The target is carbon monoxide dehydrogenase subunit G.

Target sequence: MDSKLSLDKTASVALNYDAVLADLEAIEPLISIFPKLESLNKLGPNTFEWKLKPIGAMGVSHAVHYAATYEVDKANGRLSFKAKEGVGNASLSGAFQFKPNGKQVDIEIEINGQLRDIKVPMLLKAATPGFIKTMFDGLVDRFIEKLGEKYGK

Starting minibinder sequence: MTFRERARNIVKEAIDILRRAKSPRDKRRIKAFIRSFIDIVRREFGEDIAEDLLEIFEKALREIAQ

Predicted structure:
């Protein structure tokens, strides 16, 4: 089963903005803390291949595998990415945006695209898009939590 | 919408499918999905949310059994 994914998450977290910007420019230190990450391999300039551990419940699962090319806009605190076509079982694009806001940093995480070859029984097909979005929404919340742990203070 | 609210909606949608299921095999598969989802929520997102979901599910099972 194939499913579209569209997420736009915002949060404000007490972070060391300069530390975030340094890792944003390096790319891999920032993105490597994403939860459920099994492997992250550099394929070329600003291009990384992602494999996630399986996400799912009984009879519904997907282990994300895709690649994306990243673009750094350090002046605006933005790391954007575009799916590299023909890799794996997903095509995901979007951005991580960081903006200082007093003692906090405003975070926006946008992810858009498609998941392909989701394992789902016919009985649960209608509920699967909502379930997948909910699981990824939770992973993004965990990623934001991990940003707070790594860059806090 | 919070993760808790989304997770509650998933359980409620799966319960609606359970109420409409015709065969014992389909009912067992839907129940297994709901239990598996709650177990994942417990491991990944916390016991408190998982207990909330479990209460919703157990209430529905009692209503179906009557």
């Amino acid at each position: 089963m194939d499913s579209k994914l569209s997420l736009d998450k915002t949060a404000s977290v007490a972070l060391n903005y300069d530390a975030v910007l340094a890792d944003l420019e390096a790319i891999e230190p920032l993105i490597s803390i994403f939860p459920k990450l099994e492997s992250l391999n550099k394929l070329g300039p600003n291009t990384f291949e992602w494999k996630l551990k399986p996400i799912g419940a009984m009879g519904v699962s997907h282990a994300v595998h895709y690649a994306a090319t990243y673009e750094v806009d350090k002046a605006n605190g933005r790391l954007s990415f575009k799916a590299k076509e023909g890799v794996g079982n997903a095509s995901l694009s979007g951005a991580f945006q960081f903006k200082p806001n007093g003692k906090q940093v405003d975070i926006e995480i946008e992810i858009n695209g498609q998941l392909r070859d989701i394992k789902v029984p016919m009985l649960l097909k209608a509920a699967t898009p909502g379930f997948i979005k909910t699981m990824f929404d939770g992973l993004v919340d965990r990623f934001i939590e991990k940003l707070g742990e790594k860059y806090g203070k | 919408m919070t993760f808790r609210e989304r997770a509650r909606n998933i359980v409620k949608e799966a319960i609606d499918i359970l109420r409409r299921a015709k065969s014992p095999r389909d009912k067992r598969r839907i129940k297994a999905f709901i239990r598996s989802f709650i177990d994942i929520v417990r491991r990944e997102f916390g016991e408190d949310i998982a207990e909330d979901l479990l209460e919703i599910f157990e209430k529905a099972l009692r209503e179906i059994a009557q």

Every structure and outcome here is a computed prediction, not a laboratory measurement.

What happens when p.Phe33Ser puts a small polar side chain in the binder's second helix? The substitution is predicted to destabilize the complex. Phe33 lies against the target's Ala57, Val60, Leu124 and Phe131, and with serine there the binder cannot be placed reliably. Serine is probably too short and polar to cover this hydrophobic patch. The starting sequence remains the working design.

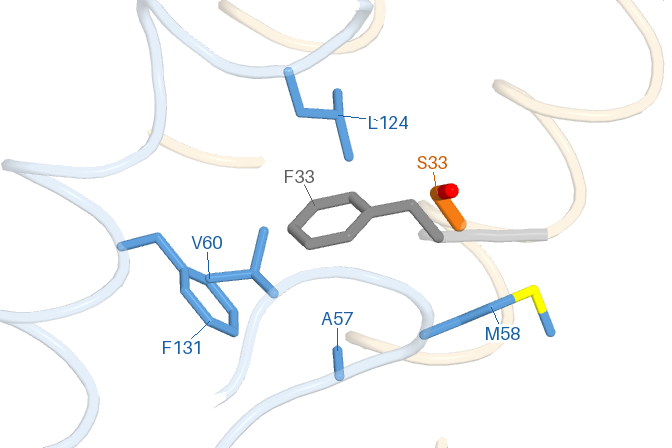
The p.Phe33Ser site, with the old side chain in gray, the new one in orange, and target residues including Ala57, Leu124 and Phe131 in blue. Throughout, dashed lines are the polar contacts of just the one model drawn; the text goes by what most predictions agree on, which may be fewer bonds.

How does p.Phe45Met, which trades a ring for a flexible nonpolar chain, compare? The predicted effect is negative. The binder's Phe45 rests on Gly138 and Arg142 in a target helix, whereas the variant finds no dependable position. Glycine leaves an open spot on a helix surface, which a flat ring may cover better than methionine does.

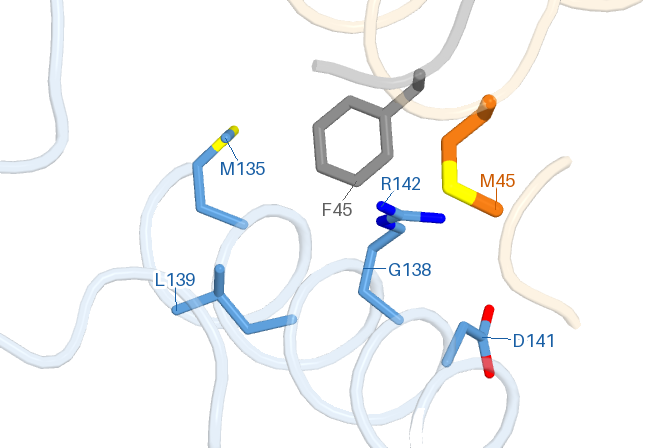
The p.Phe45Met substitution beside target residues Met135, Gly138, Leu139, Asp141 and Arg142.

What about removing a charge from the second helix with p.Asp26Gln? This variant is predicted to destabilize the complex. The binder's Asp26 touches the target's Leu123, a loop residue, and with glutamine the binding arrangement becomes uncertain. Aspartate has no salt bridge with the target to lose, so the contacts do not explain the result.

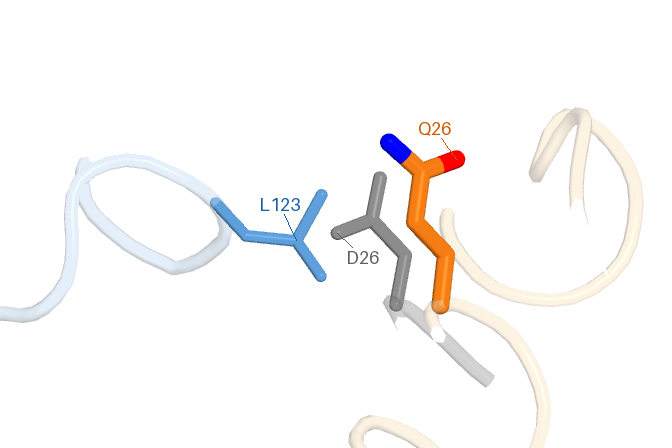
The p.Asp26Gln substitution with the target's Leu123.

How does a branched aliphatic side chain fare in p.Phe45Leu? Its predicted effect is negative. The ring that met the target's Gly138 and Arg142 is gone, and no clear binding mode emerges. Leucine and methionine are both hydrophobic, so their shared result suggests that this position depends on the breadth or flatness of phenylalanine.

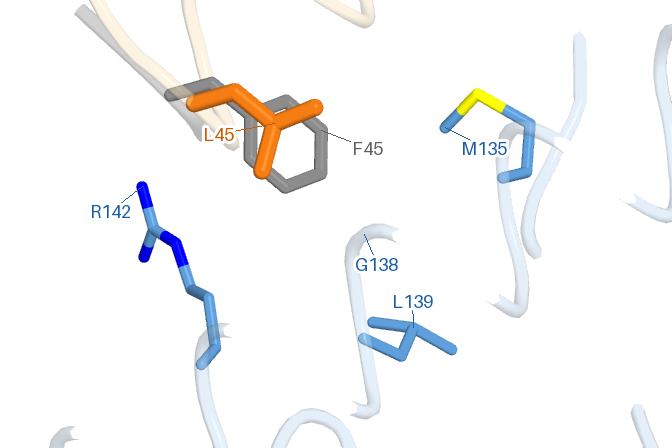
The p.Phe45Leu substitution near target residues Met135, Gly138, Leu139 and Arg142.

And what does the same exchange do in the first helix, as p.Phe3Leu? It is predicted to destabilize the complex. The binder's Phe3 sits against the target's Thr134 and Gly138, on the helix that the binder's Phe45 also meets. The variant's placement is too uncertain to assign contacts, but leucine plausibly covers less of this shallow surface.

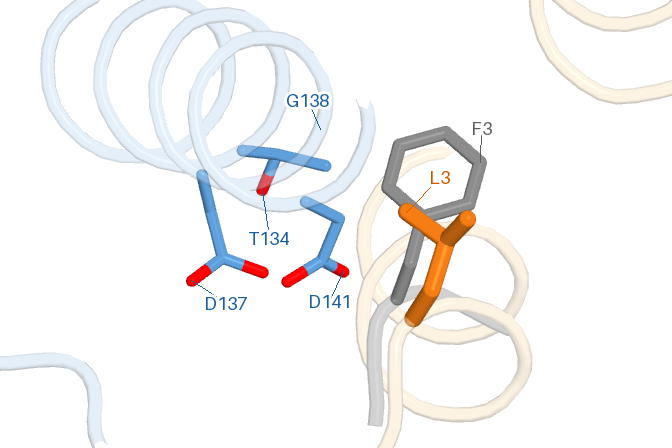
The p.Phe3Leu variant laid onto the working design's pose, with target residues Thr134, Asp137, Gly138 and Asp141.

What follows when p.Ala32Arg adds a long, charged side chain to the second helix? The predicted effect is negative, leaving the working design unchanged. The methyl group of the binder's Ala32 touches the target's Met58, while the arginine variant has no trustworthy fit. Arginine may crowd the loop carrying that methionine, or bring charge to a place that cannot compensate for it.

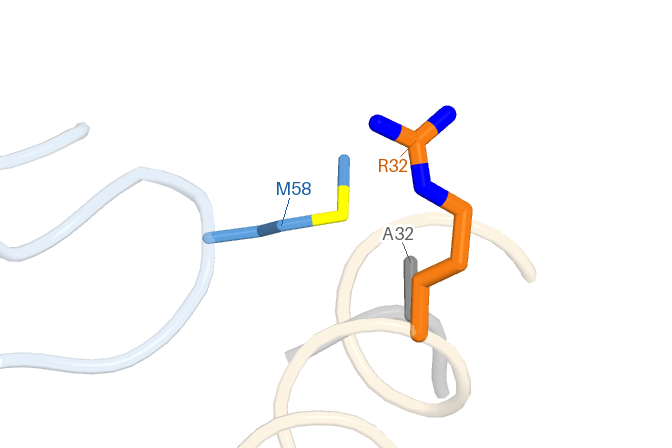
The p.Ala32Arg substitution next to the target's Met58.

What does p.Arg29Tyr do, one turn earlier on that helix? It is predicted to stabilize the complex greatly. Arg29 only grazes the target's Leu123, but Tyr29 nestles against the target's Met58, Pro121, Leu123 and Leu124 and hydrogen bonds to the Met58 backbone. Tyrosine seems suited to bridging these loops, offering a ring to their nonpolar side chains and a hydroxyl to the main chain.

Other contacts shift too. The binder's Ile30, Phe33 and Ile40 gain the target's Leu124, Met58 and Met135, respectively. Meanwhile Phe33 leaves the target's Val60, and the binder's Ser36 loses its contact with the target's Ala57 and its hydrogen bond to the Met58 backbone. This variant becomes the working design.

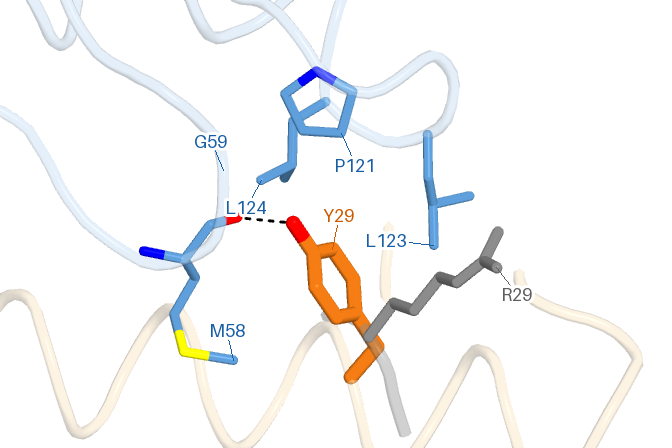
The p.Arg29Tyr substitution among target residues Met58, Gly59, Pro121, Leu123 and Leu124.

What comes of shortening the neighboring side chain with p.Ile30Val? The predicted effect is neutral. Isoleucine reaches the target's Leu123 and Leu124, and valine keeps only Leu123. The contact with Leu124 apparently contributes little from this position. With nothing gained, the working design keeps Ile30.

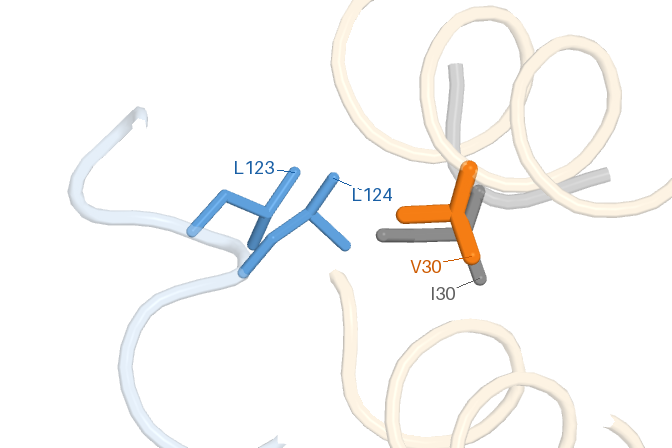
The p.Ile30Val substitution with target residues Leu123 and Leu124.

How does the complex respond to p.Arg6Leu, which replaces a charged residue in the first helix with a nonpolar one? The predicted effect is positive. Arg6 forms a salt bridge with the target's Asp137 and touches its Thr134, but also lies against its Lys133, another positive charge. Leucine keeps contact with Thr134 and Asp137 while shedding both charge interactions. Relief from repulsion, perhaps with better nonpolar packing, seems to outweigh the lost salt bridge. Leu6 is carried forward.

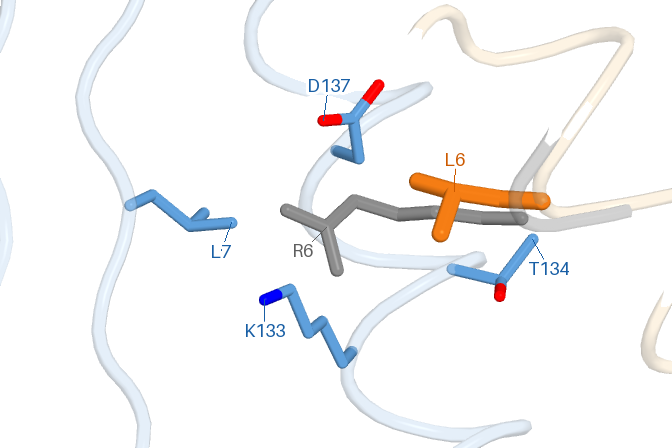
The p.Arg6Leu substitution with target residues Leu7, Lys133, Thr134 and Asp137.

What happens when p.Asp26Gly reduces a side chain to a hydrogen atom? The variant is predicted to destabilize the complex severely and is set aside. Aspartate had rested on the target's Leu123, and now the binder as a whole has no reliable placement. Glycine's flexibility may loosen this early part of the second helix, although that would not account for the glutamine result.

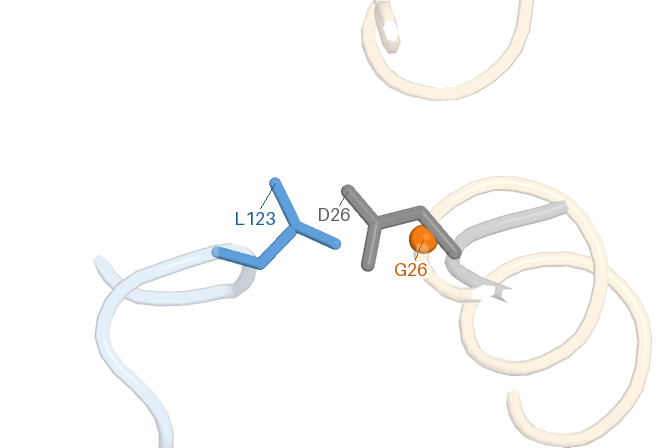
The p.Asp26Gly site beside the target's Leu123.

What does an aromatic ring do in the second helix with p.Ala32Phe? The predicted effect is strongly negative. Alanine's contact with the target's Met58 gives way to an unresolved binding arrangement. Phenylalanine is usually a good partner for methionine, yet both a charged and a nonpolar large residue fare poorly here. Limited room is the likeliest shared cause, and the binder keeps Ala32.

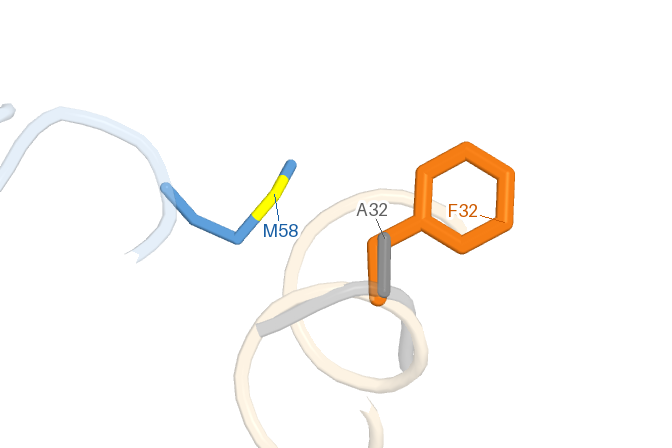
The p.Ala32Phe substitution and the target's Met58.

What about reversing a charge in the binder's third helix with p.Glu47Lys? This is predicted to stabilize the complex, and Lys47 joins the working design. Neither glutamate nor lysine makes a lasting contact with the target, though the binder's Phe45 now also touches the target's Met135. An indirect effect on helix packing or overall charge is possible, but the contacts do not establish a cause.

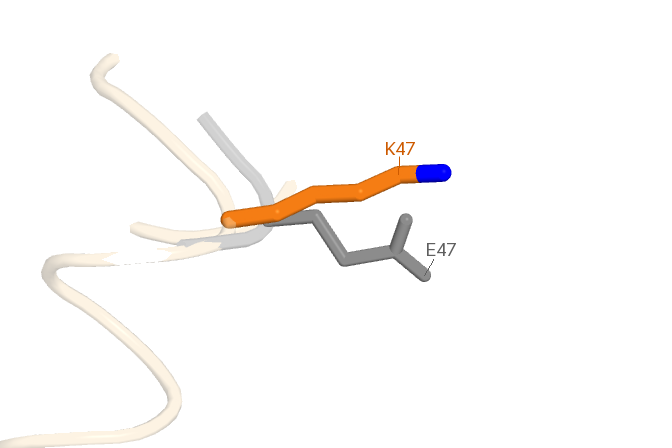
The p.Glu47Lys substitution, with no target residue close enough to be drawn.

How does p.Glu13Thr, a shorter and uncharged side chain in the first helix, compare? Predicted stability is essentially unchanged. Glutamate and threonine both touch the target's Ala127, whose methyl group offers no partner for a charge. That may be why either serves, and Glu13 stays in the working design.

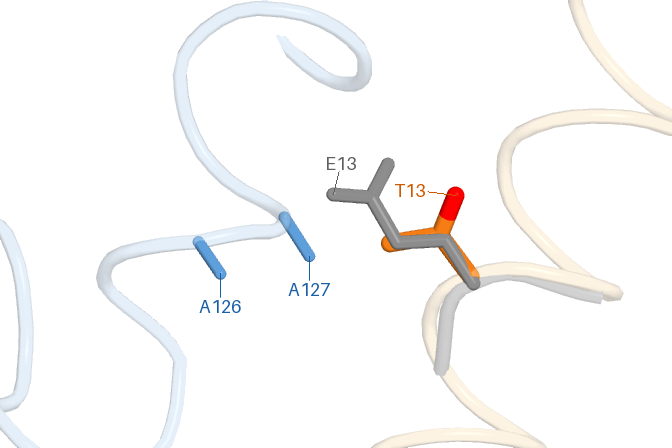
The p.Glu13Thr substitution near target residues Ala126 and Ala127.

What results when p.Ile10Val trims a carbon from a side chain in the same helix? The predicted effect is positive. Ile10 meets the target's Gly130, Phe131 and Thr134, while valine retains Phe131 and Thr134. The binder's Glu13 also parts from the target's Ala127. Lost contacts alone do not explain a gain, though the smaller residue may let the facing helices settle more comfortably. The working design takes on Val10.

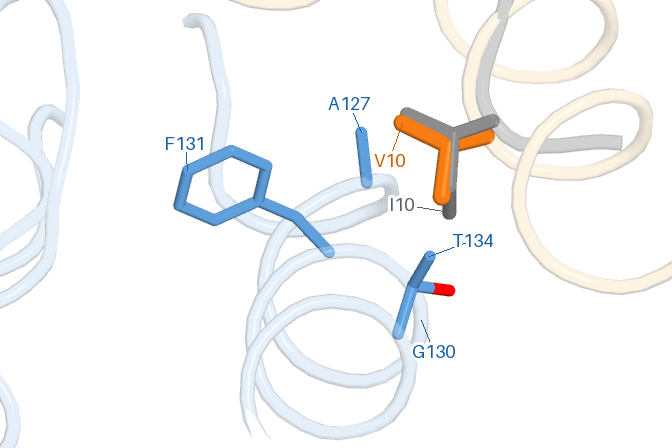
The p.Ile10Val substitution facing target residues Ala127, Gly130, Phe131 and Thr134.

How does a polar amide fare in the second helix with p.Phe33Asn? It is predicted to destabilize the complex sharply. In the working design, Phe33 touches the target's Ala57, Met58, Leu124 and Phe131. Asparagine keeps Met58 and Leu124 and hydrogen bonds to the backbone of the target's Gly59, but loses Ala57 and Phe131. The binder's Tyr29 also loses both its packing and its hydrogen bond with Met58.

Elsewhere, the binder's Ile30 moves from the target's Leu123 to Leu124, and the binder's Glu13 and Ile17 pick up the target's Ala127 and Leu124, respectively. These additions apparently cannot make up for the disturbed hydrophobic center, so Phe33 stays.

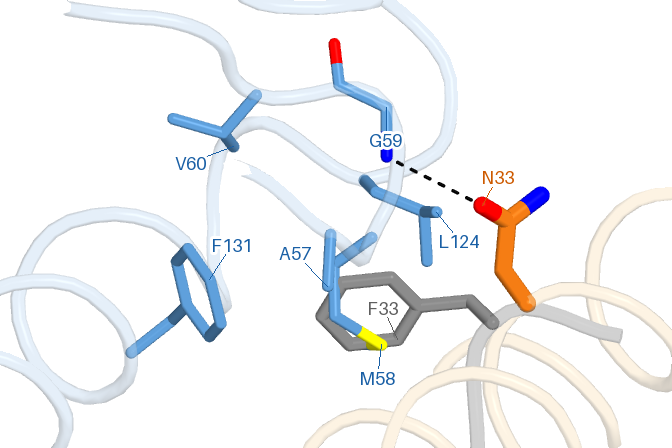
The p.Phe33Asn substitution among target residues including Ala57, Met58, Gly59, Leu124 and Phe131.

And if the replacement is nonpolar, as in p.Phe33Leu? The predicted effect is again strongly negative. Leucine holds the target's Met58 and Leu124 but misses its Ala57 and Phe131, and the binder's Tyr29 loses its hydrogen bond along with its packing on Met58 and Leu124. The binder's Glu13, Ile17 and Ile40 gain the target's Ala127, Leu124 and Ala57, respectively, without offsetting this. Together, serine, asparagine and leucine suggest that the full ring is needed to span the patch, and the working design retains it.

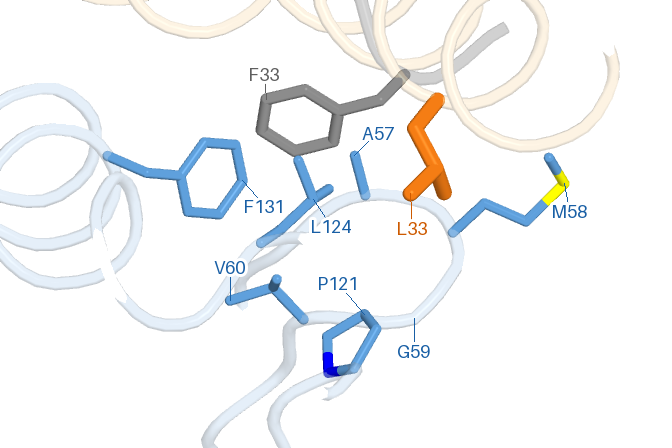
The p.Phe33Leu substitution with target residues including Ala57, Met58, Pro121, Leu124 and Phe131.

What happens when p.Asp26His exchanges a carboxylate for an imidazole ring? The predicted effect is neutral, and the working design keeps Asp26. Histidine touches the target's Leu123 as aspartate does, while the binder's Ile30 loses its contact with that leucine. A negative charge therefore seems dispensable here, but the contacts leave open why histidine is tolerated when glutamine, tried in the starting design, is not.

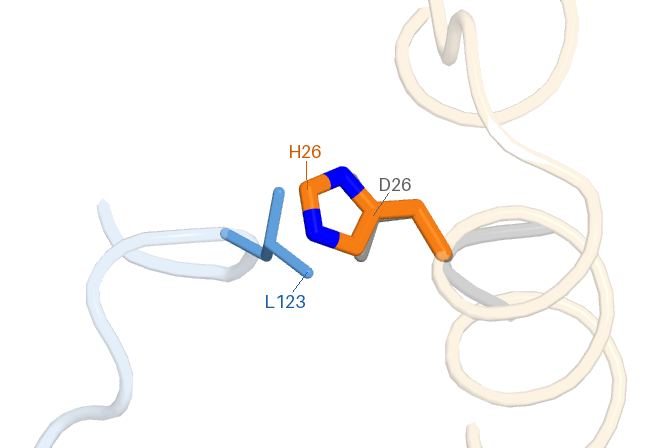
The p.Asp26His substitution alongside the target's Leu123.

The best design overall is p.Arg6Leu/p.Ile10Val/p.Arg29Tyr/p.Glu47Lys. Its interface is modelled with confidence, and together its substitutions are predicted to stabilize the complex greatly relative to the start.

Final sequence: MTFRELARNVVKEAIDILRRAKSPRDKRYIKAFIRSFIDIVRREFGKDIAEDLLEIFEKALREIAQ

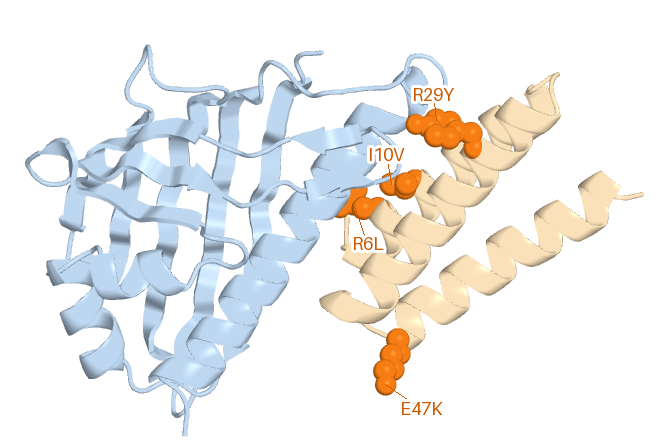
The whole final complex, with the target in pale blue, the binder in pale orange, and side chains that differ from the start as orange spheres.

So what does this target want from a binder? The predictions favor aromatic side chains on the nonpolar surface around the target's Ala57, Met58, Pro121, Leu123, Leu124 and Phe131. Tyrosine at binder position 29 links the loops and hydrogen bonds to the Met58 backbone, while phenylalanine at binder position 33 reaches from Ala57 to Phe131. Beside them, binder position 32 does best as a small alanine.

Along the target helix from Phe131 to Arg142, the predictions favor phenylalanine at binder positions 3 and 45, near the target's Gly138, a compact valine at 10, and an uncharged leucine at 6, near the target's Lys133. The binder's Phe37 and Ile40 add nonpolar contacts, and its Glu44 forms a salt bridge with the target's Lys36, though no variant tests these. Lysine is preferred to glutamate at binder position 47, seemingly indirectly, and there is latitude for threonine at 13, histidine at 26 and valine at 30.

The predictions argue against replacing the binder's rings at positions 3, 33 and 45 with smaller side chains, even hydrophobic ones, and against bulk at 32, glycine or glutamine at 26, and arginine at 6 or 29.